# Mutating a nanobody against a bacterial cupin domain protein

The target is a bacterial cupin domain-containing protein, and the binder is a nanobody (VHH). Structures and binding outcomes here are all predictions from modelled interfaces, not measurements.

Target sequence: MTLPEHPTFTGRVSARALRVADGDSRLVAYEVTFAAEARTHWHTHPHGQLLLVTAGVARVQLEGAPVAELGPGDSLWIPPAARHWHGAAPAGPMTHIAMQEAAADGATVTWSEPVSDTTYHHDERSTPSKGSP

Starting nanobody: EVQLQESGGGLVQAGGSLRLSCAASGSTFNIATMGWYRQAPGKQREVVAVIRNSGIIYYVDSVKGRFTISRDNAKNTVYLQMNSLKPEDTAVYYCNVRIQNYFGTEEWGKGTLVTVSS

Modelled complex:
């Protein structure tokens, strides 16, 4: 069986279910591997998302914040409704566990636009700023 | 790929009933939920009712006691029995499925118009 295309991702991504929402529990958890530079589109989760990196280096950005990098053992809480994206850094593949709570109607995600190469490579933290309040 | 075909919409007097149906076809492996959403003129689309593969059902509060969702897994078909209809139920009703996968894949029907006259 061939899975359908994944139009809400850039690059190659594979996933393994650890927990699907079932019965009274709405916990969802996936182990997800991104090829180098592969990433999600911008998106939100109705009840937030916890990411735990298990291999490689992740790039992550919440809208309005700089791109951050996470290594193995690092976790990040993404608040409900926060627009964000995540994926692998350029150096190689990345694996993380993604955990979230499905909404009462079963929704887990709302997808938006792709993450451009310009946005993906931008690192405001490494660029000095002449802030003027 | 999943394709959805709704039927059963139409014009009905307040207090009346309609039954919507939606058949899923194509690559229907691993459908996790089937449900109904509606969009009234000038409003955002809202959930009406969803039934999970497990049989667990969700209704928005405004339809509880009046609408009943059911599902025939052998035919991959979901139904919405709408009783005691009110003018505020007037909307385009959309069938929705969610696929059980990491990507959050959804498919939507083209919609069927329900008009409830007072």
């Amino acid at each position: 069986m061939t899975l359908p295309e994944h139009p809400t991702f850039t690059g190659r991504v594979s996933a393994r279910a650890l927990r699907v929402a079932d019965g009274d529990s709405r916990l969802v958890a996936y182990e997800v591997t991104f090829a180098a530079e592969a990433r999600t589109h911008w998106h939100t989760h109705p009840h937030g998302q916890l990411l735990l990196v298990t291999a490689g280096v992740a790039r992550v950005q919440l809208e309005g914040a700089p791109v951050a990098e996470l290594g193995p053992g690092d976790s990040l809480w993404i608040p409900p409704a926060a627009r964000h994206w995540h994926g692998a850094a350029p150096a190689g593949p990345m694996t993380h566990i993604a955990m979230q709570e499905a909404a009462a109607d079963g929704a887990t995600v709302t997808w938006s636009e792709p993450v451009s190469d310009t946005t993906y490579h931008h690192d405001e933290r490494s660029t000095p700023s002449k802030g003027s309040p | 790929e999943v394709q959805l075909q709704e039927s059963g919409g139409g014009l009905v007097q307040a207090g009346g009933s309609l039954r919507l149906s939606c058949a899923a076809s194509g690559s229907t492996f691993n459908i996790a939920t089937m449900g109904w959403y509606r969009q009234a003129p000038g409003k955002q689309r809202e959930v009406v009712a969803v039934i999970r593969n497990s049989g667990i059902i969700y209704y928005v509060d405004s339809v509880k006691g009046r609408f009943t969702i059911s599902r025939d897994n052998a035919k991959n078909t979901v139904y919405l029995q709408m009783n005691s209809l009110k003018p505020e139920d007037t909307a385009v009703y959309y069938c929705n499925v969610r696929i059980q996968n990491y990507f959050g894949t959804e498919e939507w029907g083209k919609g069927t118009l329900v008009t409830v006259s007072s």

Numbering is sequential along each chain, with no antibody scheme applied.

In the starting model, binder Y37 (framework), V50 and Y58 (CDR2) and R98 (CDR3) gather around the target's A104–A107 loop. Binder R52 and I56, also in CDR2, meet target G23. Further along CDR3, Q100 touches target V20, while Y102 and F103 lie against a largely hydrophobic patch that includes target F9, V13, A15, Y30 and V32.

Each trial mutates the best design so far, called the reference, and is compared with it.

## Trial 1: R98I

Between the reference and the R98I variant, the reference is predicted to be the far better binder. Binder R98 hydrogen-bonds to the backbone of target D105 and lies along G106 and A107. With isoleucine, the model finds no convincing binding mode. A short, branched hydrocarbon probably cannot replace arginine's reach and hydrogen-bond donors.

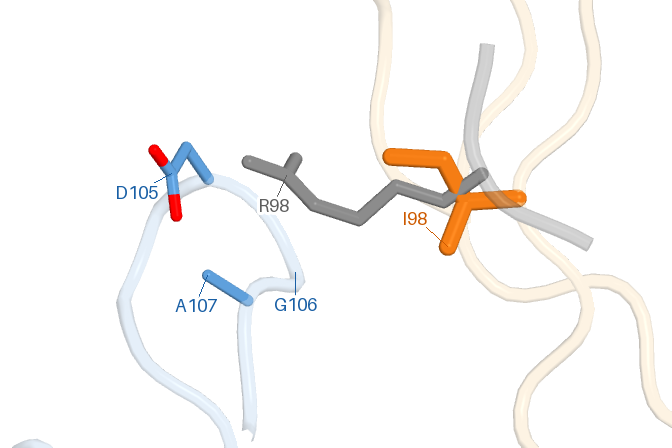
R98I beside target D105, G106 and A107, with the old side chain gray, the new one orange and target residues blue. These views use one predicted model apiece and draw its polar contacts as dashes; the text follows the consensus of the predictions, so the two can differ.

## Trial 2: R98H, F103W, G104W

With R98H, F103W and G104W, predicted binding gets much worse. No reliable pose remains. In the reference, binder F103 rests against target H6, F9 and V13, while binder G104 only grazes target T108, V109 and W111. Two tryptophans may crowd this area, but losing R98 could be enough by itself.

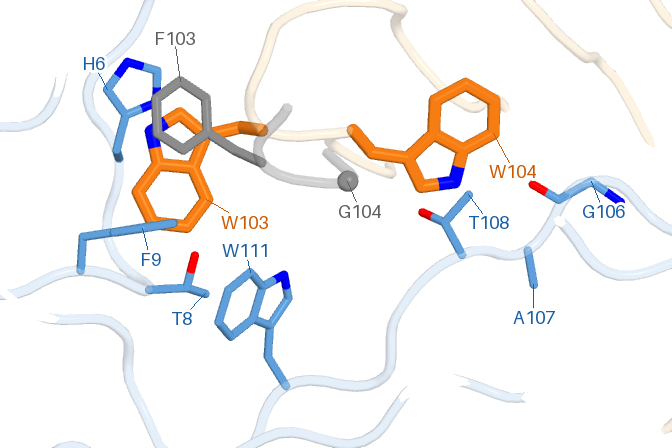
F103W and G104W overlaid on the reference pose, near target H6, F9, T108 and W111.

## Trial 3: V50S, Y102S, G104R

If the binder acquires V50S, Y102S and G104R, the complex is expected to be far less stable. The model cannot place this variant with confidence. The serines remove hydrophobic surface that meets target D105 (from V50) and target F9, A15, Y30 and V32 (from Y102), while arginine adds bulk and charge. Any of these could contribute.

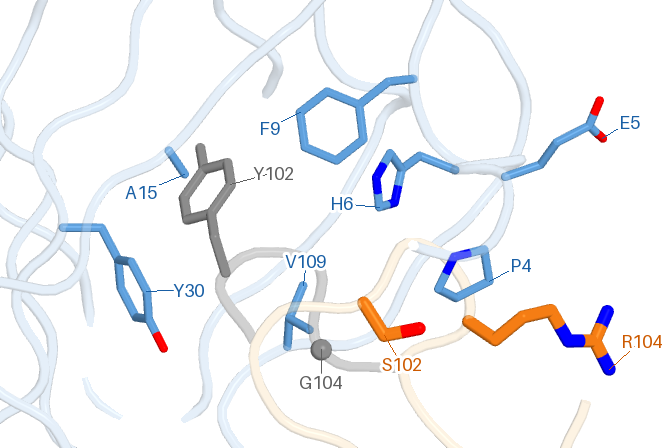
Y102S and G104R overlaid on the reference pose, near target H6, F9, Y30 and V109.

## Trial 4: Y58I, F103W

For the Y58I, F103W variant, the modelled interface binds about as well as the reference. Binder I58 keeps target A104 but loses D105. Binder W103 gives up target V13 while retaining H6, F9 and the backbone hydrogen bond to W111. Binder R98 also gains a salt bridge to target D105, so gains and losses may cancel. The reference stays.

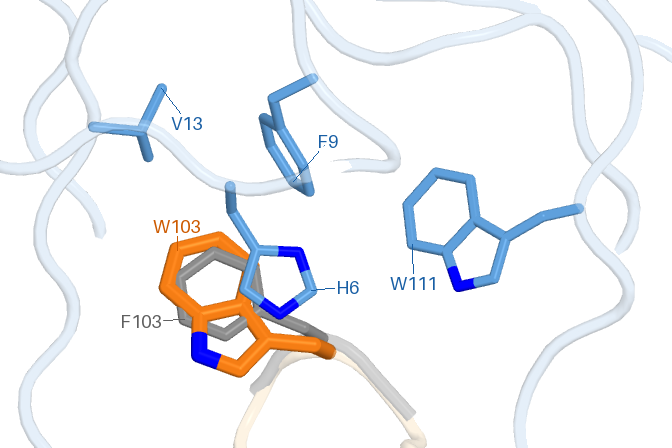
F103W among target H6, F9, V13 and W111.

## Trial 5: Y102F, F103H

With Y102F and F103H, the predicted association deteriorates sharply. No dependable pose emerges. Phenylalanine drops only a hydroxyl, whereas histidine puts a smaller, more polar ring beside target F9 and V13. Chemistry makes histidine the likelier cause, though this trial cannot separate the two.

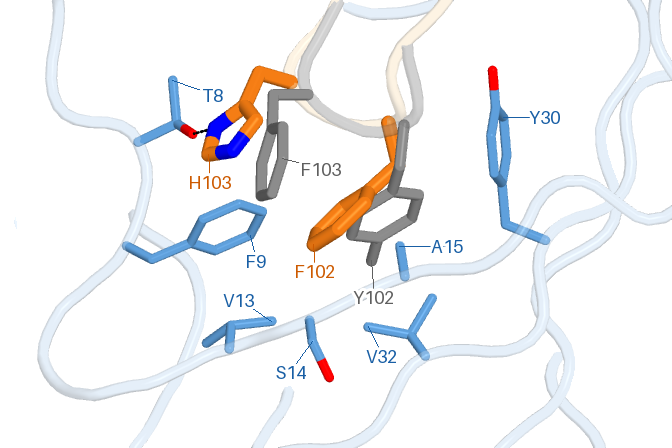
Y102F and F103H near target F9, V13, A15, Y30 and V32.

## Trial 6: I56L, Y102F, F103Y

For the binder carrying I56L, Y102F and F103Y, association is predicted to be disfavored relative to the reference. Binder F102 keeps tyrosine's partners, and Y103 trades packing against target V13 for a hydrogen bond to its backbone. In CDR2, L56 only brushes target G23, and R52 moves its hydrogen bond from the backbone of G23 to that of target A103. The looser hold on G23 is one possible explanation.

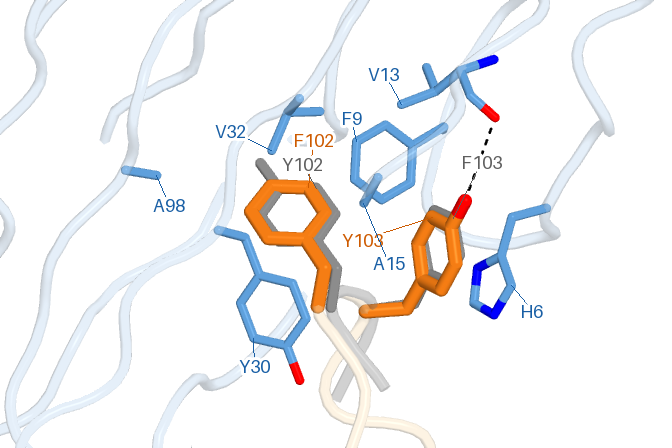
Y102F and F103Y near target H6, F9, V13, A15, Y30 and V32.

## Trial 7: Y102D

Of the reference and the Y102D variant, the predicted better binder is the reference, by a wide margin. This single change leaves no credible pose. Tyrosine covers target F9, A15, Y30 and V32; aspartate offers less surface and would probably pay heavily for burying its charge there.

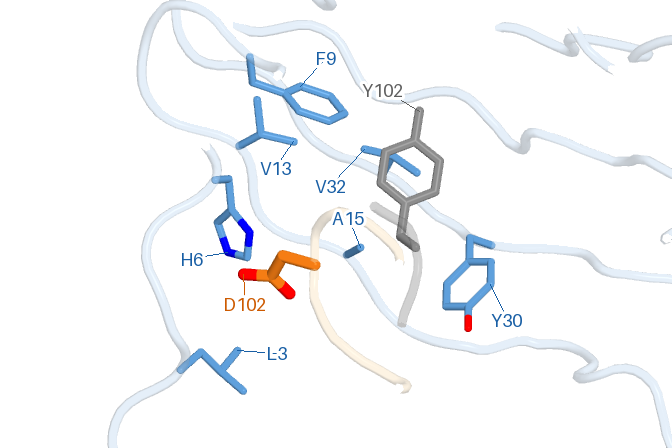
Y102D overlaid on the reference pose, near target F9, A15, Y30 and V32.

## Trial 8: G104V

When it comes to G104V, computed binding gets worse. Valine makes no lasting contact with the target, and the interface shifts around it. Binder F103 picks up target S14 and A15 but loses its backbone hydrogen bond to W111, and binder Y58 leaves target A104 and D105. The R98 salt bridge reappears without rescuing the design. Glycine may allow a CDR3 shape that larger residues disturb.

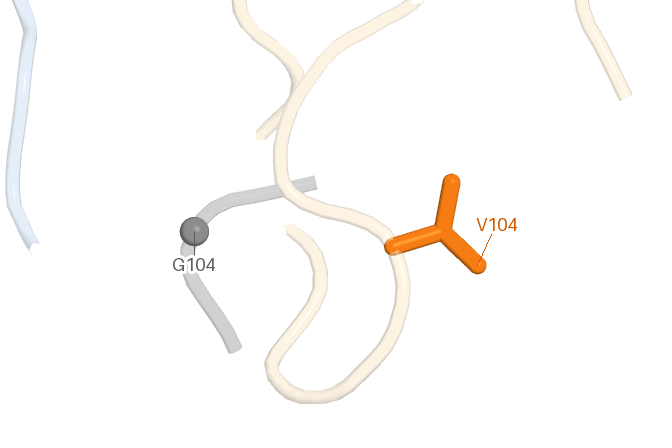
G104V with the old binder overlaid on the new pose, and no target residue close enough to draw.

## Trial 9: I56R, Q100W

Given I56R and Q100W, the complex is predicted to be much less stable. The model settles on no trustworthy arrangement. Both mutations enlarge residues already touching the target, I56 at target G23 and Q100 at target V20. Crowding is plausible at either site.

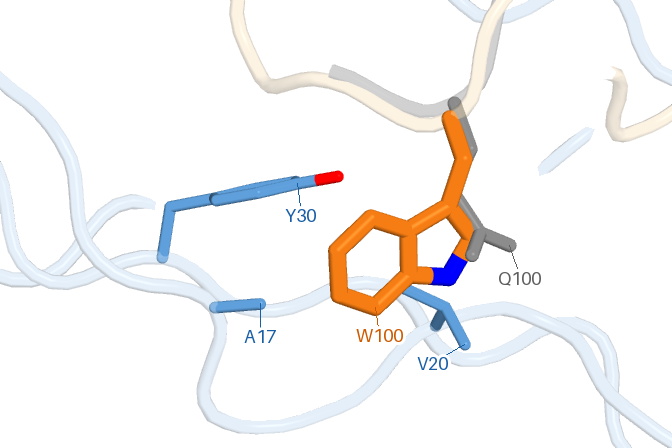
Q100W near target A17, V20 and Y30.

## Trial 10: S54T, R98N, Y102M

The S54T, R98N, Y102M interface is predicted to bind far worse. Its pose is uncertain. Binder S54 only skims target D22, but the other mutations replace R98 on the target's D105 loop and the ring on its hydrophobic patch. With arginine gone, we learn little about threonine or methionine.

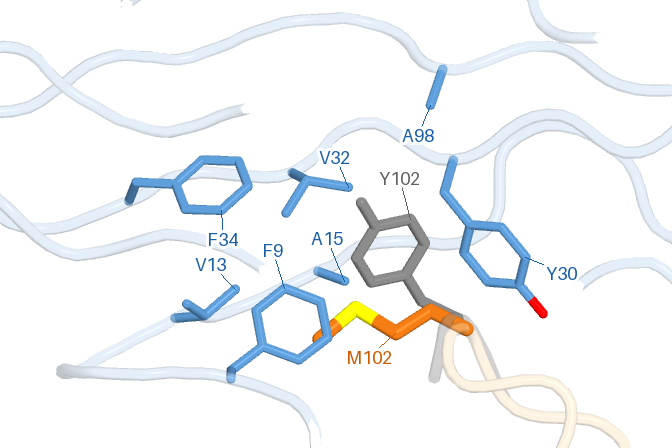
Y102M near target F9, V13, A15, Y30 and V32.

## Trial 11: V50Y, R98G

With V50Y and R98G, the modelled association falls off steeply. No well-defined complex emerges. Both binder positions face target D105: one gains a bulky ring and the other loses its whole side chain, so that loop probably no longer fits.

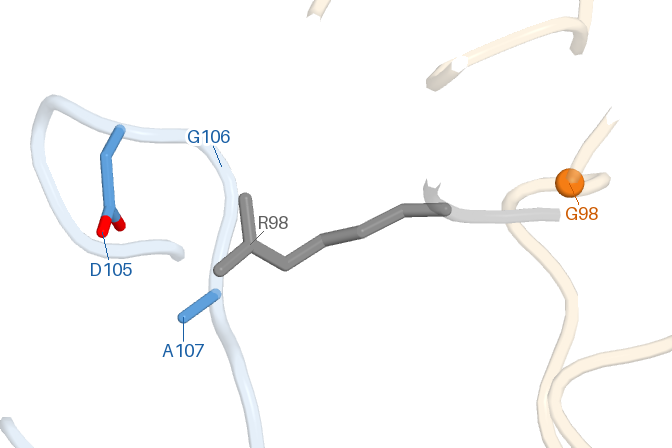
R98G beside target D105, G106 and A107.

## Trial 12: F29L, Q100M

For the binder carrying F29L and Q100M, predicted association is on par with the reference. Binder position 29, in CDR1, makes no sustained target contact either way. Methionine, similar in length to glutamine, preserves the contact with target V20. Neither mutation is kept.

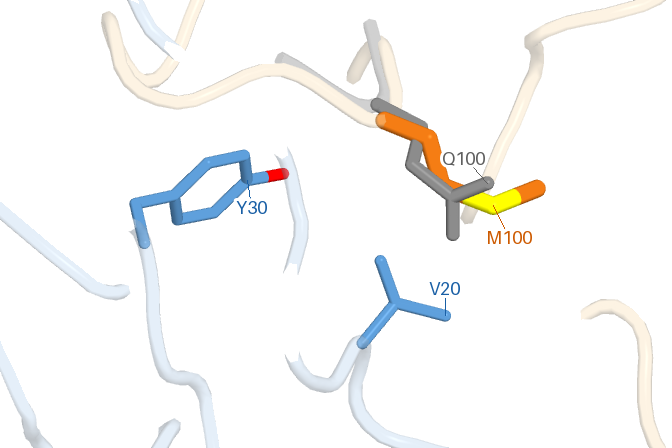
Q100M beside target V20 and Y30.

## Trial 13: N101D, Y102I, F103Y

Of the reference and the N101D, Y102I, F103Y variant, the variant is predicted to bind better. Binder N101 hardly reaches target Y30, whereas D101 hydrogen-bonds to it through its backbone. Binder I102 keeps all of tyrosine's partners and adds target L3, so a ring is evidently not required there. Binder Y103 swaps target V13 for L3 and retains H6, F9 and the bond to W111. Binder R98 gains the salt bridge to target D105.

The loop may simply seat better, but no single mutation can take the credit. All three enter the new reference.

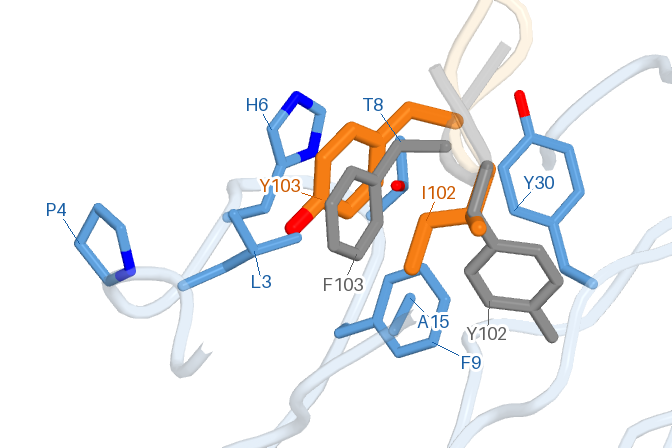
Y102I and F103Y near target L3, H6, F9, A15 and Y30.

## Trial 14: S54D

With S54D, predicted binding gets much better. Serine only grazes target D22 and G23, while aspartate hydrogen-bonds to the G23 backbone. Binder R52 now lies against target A21 and D22 and is no longer close to the positive target R26.

D54 does sit near the like-charged target D22. The new bond and the repositioned arginine apparently outweigh that repulsion, which charge alone would not lead you to guess. S54D is carried forward.

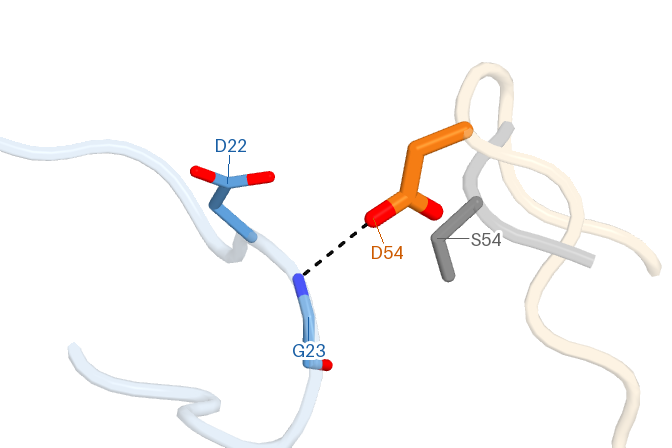
S54D beside target D22 and G23.

## Trial 15: R98H, D101Q

If the binder takes on R98H and D101Q, the complex is expected to be far less stable. It has no convincing pose. Histidine is shorter than arginine and mostly neutral, making it a poor substitute in the salt bridge to target D105. Binder D101 meets target Y30 through its backbone, so glutamine's effect is harder to judge.

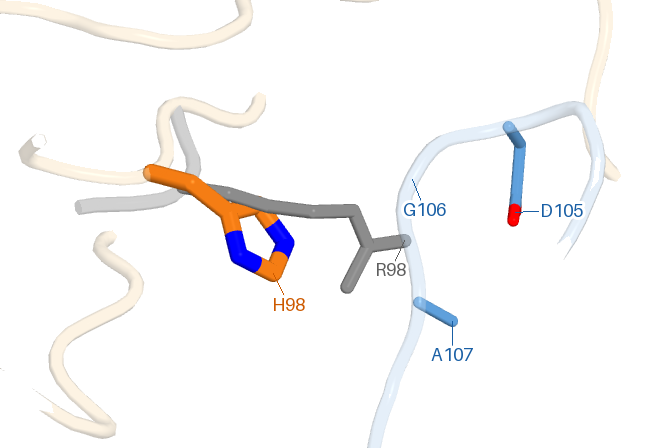
R98H overlaid on the reference pose, beside target D105, G106 and A107.

## Trial 16: Q100E, E106Q

For the Q100E, E106Q variant, the modelled interface binds better. Binder E100 keeps target V20 and adds a hydrogen bond to target Y30, a natural pairing of carboxylate and hydroxyl. Binder position 106 has no persistent target contact before or after. That points toward Q100E, though it is not tested alone. Both mutations join the reference.

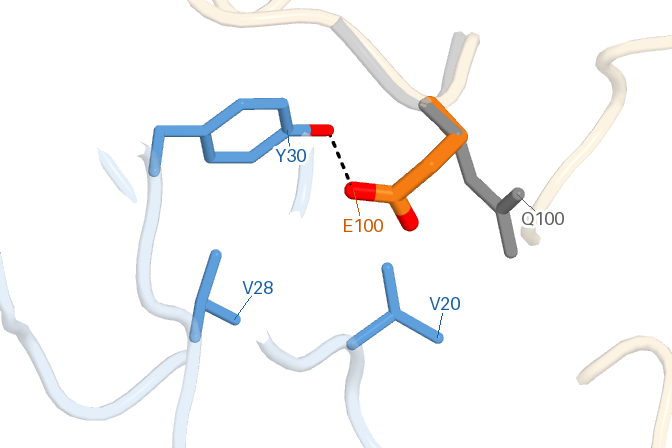
Q100E near target V20, V28 and Y30.

## Trial 17: R98K, G104N

With R98K and G104N, the predicted association deteriorates. Binder K98 keeps the hydrogen bond to the target D105 backbone and the contacts with G106 and A107, but loses the salt bridge. Binder Y58 also loses target D105. Meanwhile, binder N104 hydrogen-bonds to target G106 and T108 and nestles against A107 through V109. Binder I102 regains target L3, a contact that has lapsed in the reference. These additions apparently do not repay the weaker hold on D105 or the loss of glycine.

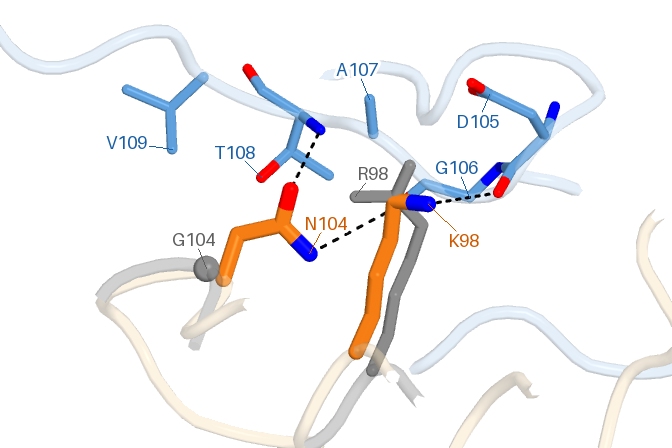
R98K and G104N along target D105, G106, A107, T108 and V109.

## The final design

The best design is the trial 16 variant, carrying S54D, Q100E, N101D, Y102I, F103Y and E106Q. Its interface is confidently modelled, and it is predicted to bind far better than the start.

Final sequence: EVQLQESGGGLVQAGGSLRLSCAASGSTFNIATMGWYRQAPGKQREVVAVIRNDGIIYYVDSVKGRFTISRDNAKNTVYLQMNSLKPEDTAVYYCNVRIEDIYGTQEWGKGTLVTVSS

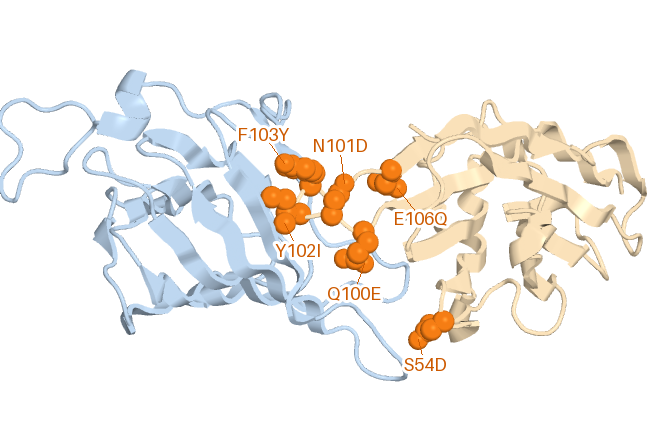
The final complex, with the target pale blue, the binder pale orange and side chains that differ from the start as orange spheres.

## What this target wants from a binder

At the target's D105 loop, the predictions favor arginine at binder position 98, surrounded by Y37, V47, V50 and Y58. Every variant lacking R98 fares worse, even with lysine, although only R98I tests the position alone.

On the target's F9, A15, Y30 and V32 patch, they favor a hydrophobic residue at binder 102, here isoleucine. Beside it belongs a large aromatic at 103, here tyrosine, meeting target H6 and F9 while its backbone bonds to W111. Glycine is favored at binder 104, since every variant replacing it loses ground.

Around these contacts, the predictions favor well-placed hydrogen bonds: binder D54 to the target G23 backbone, supported by R52 and I56, and binder E100 and the D101 backbone to target Y30.

They argue against replacing R98, putting aspartate at 102 or enlarging 104, and more tentatively against histidine at 103 or bulky substitutions at 50, 56 and 100.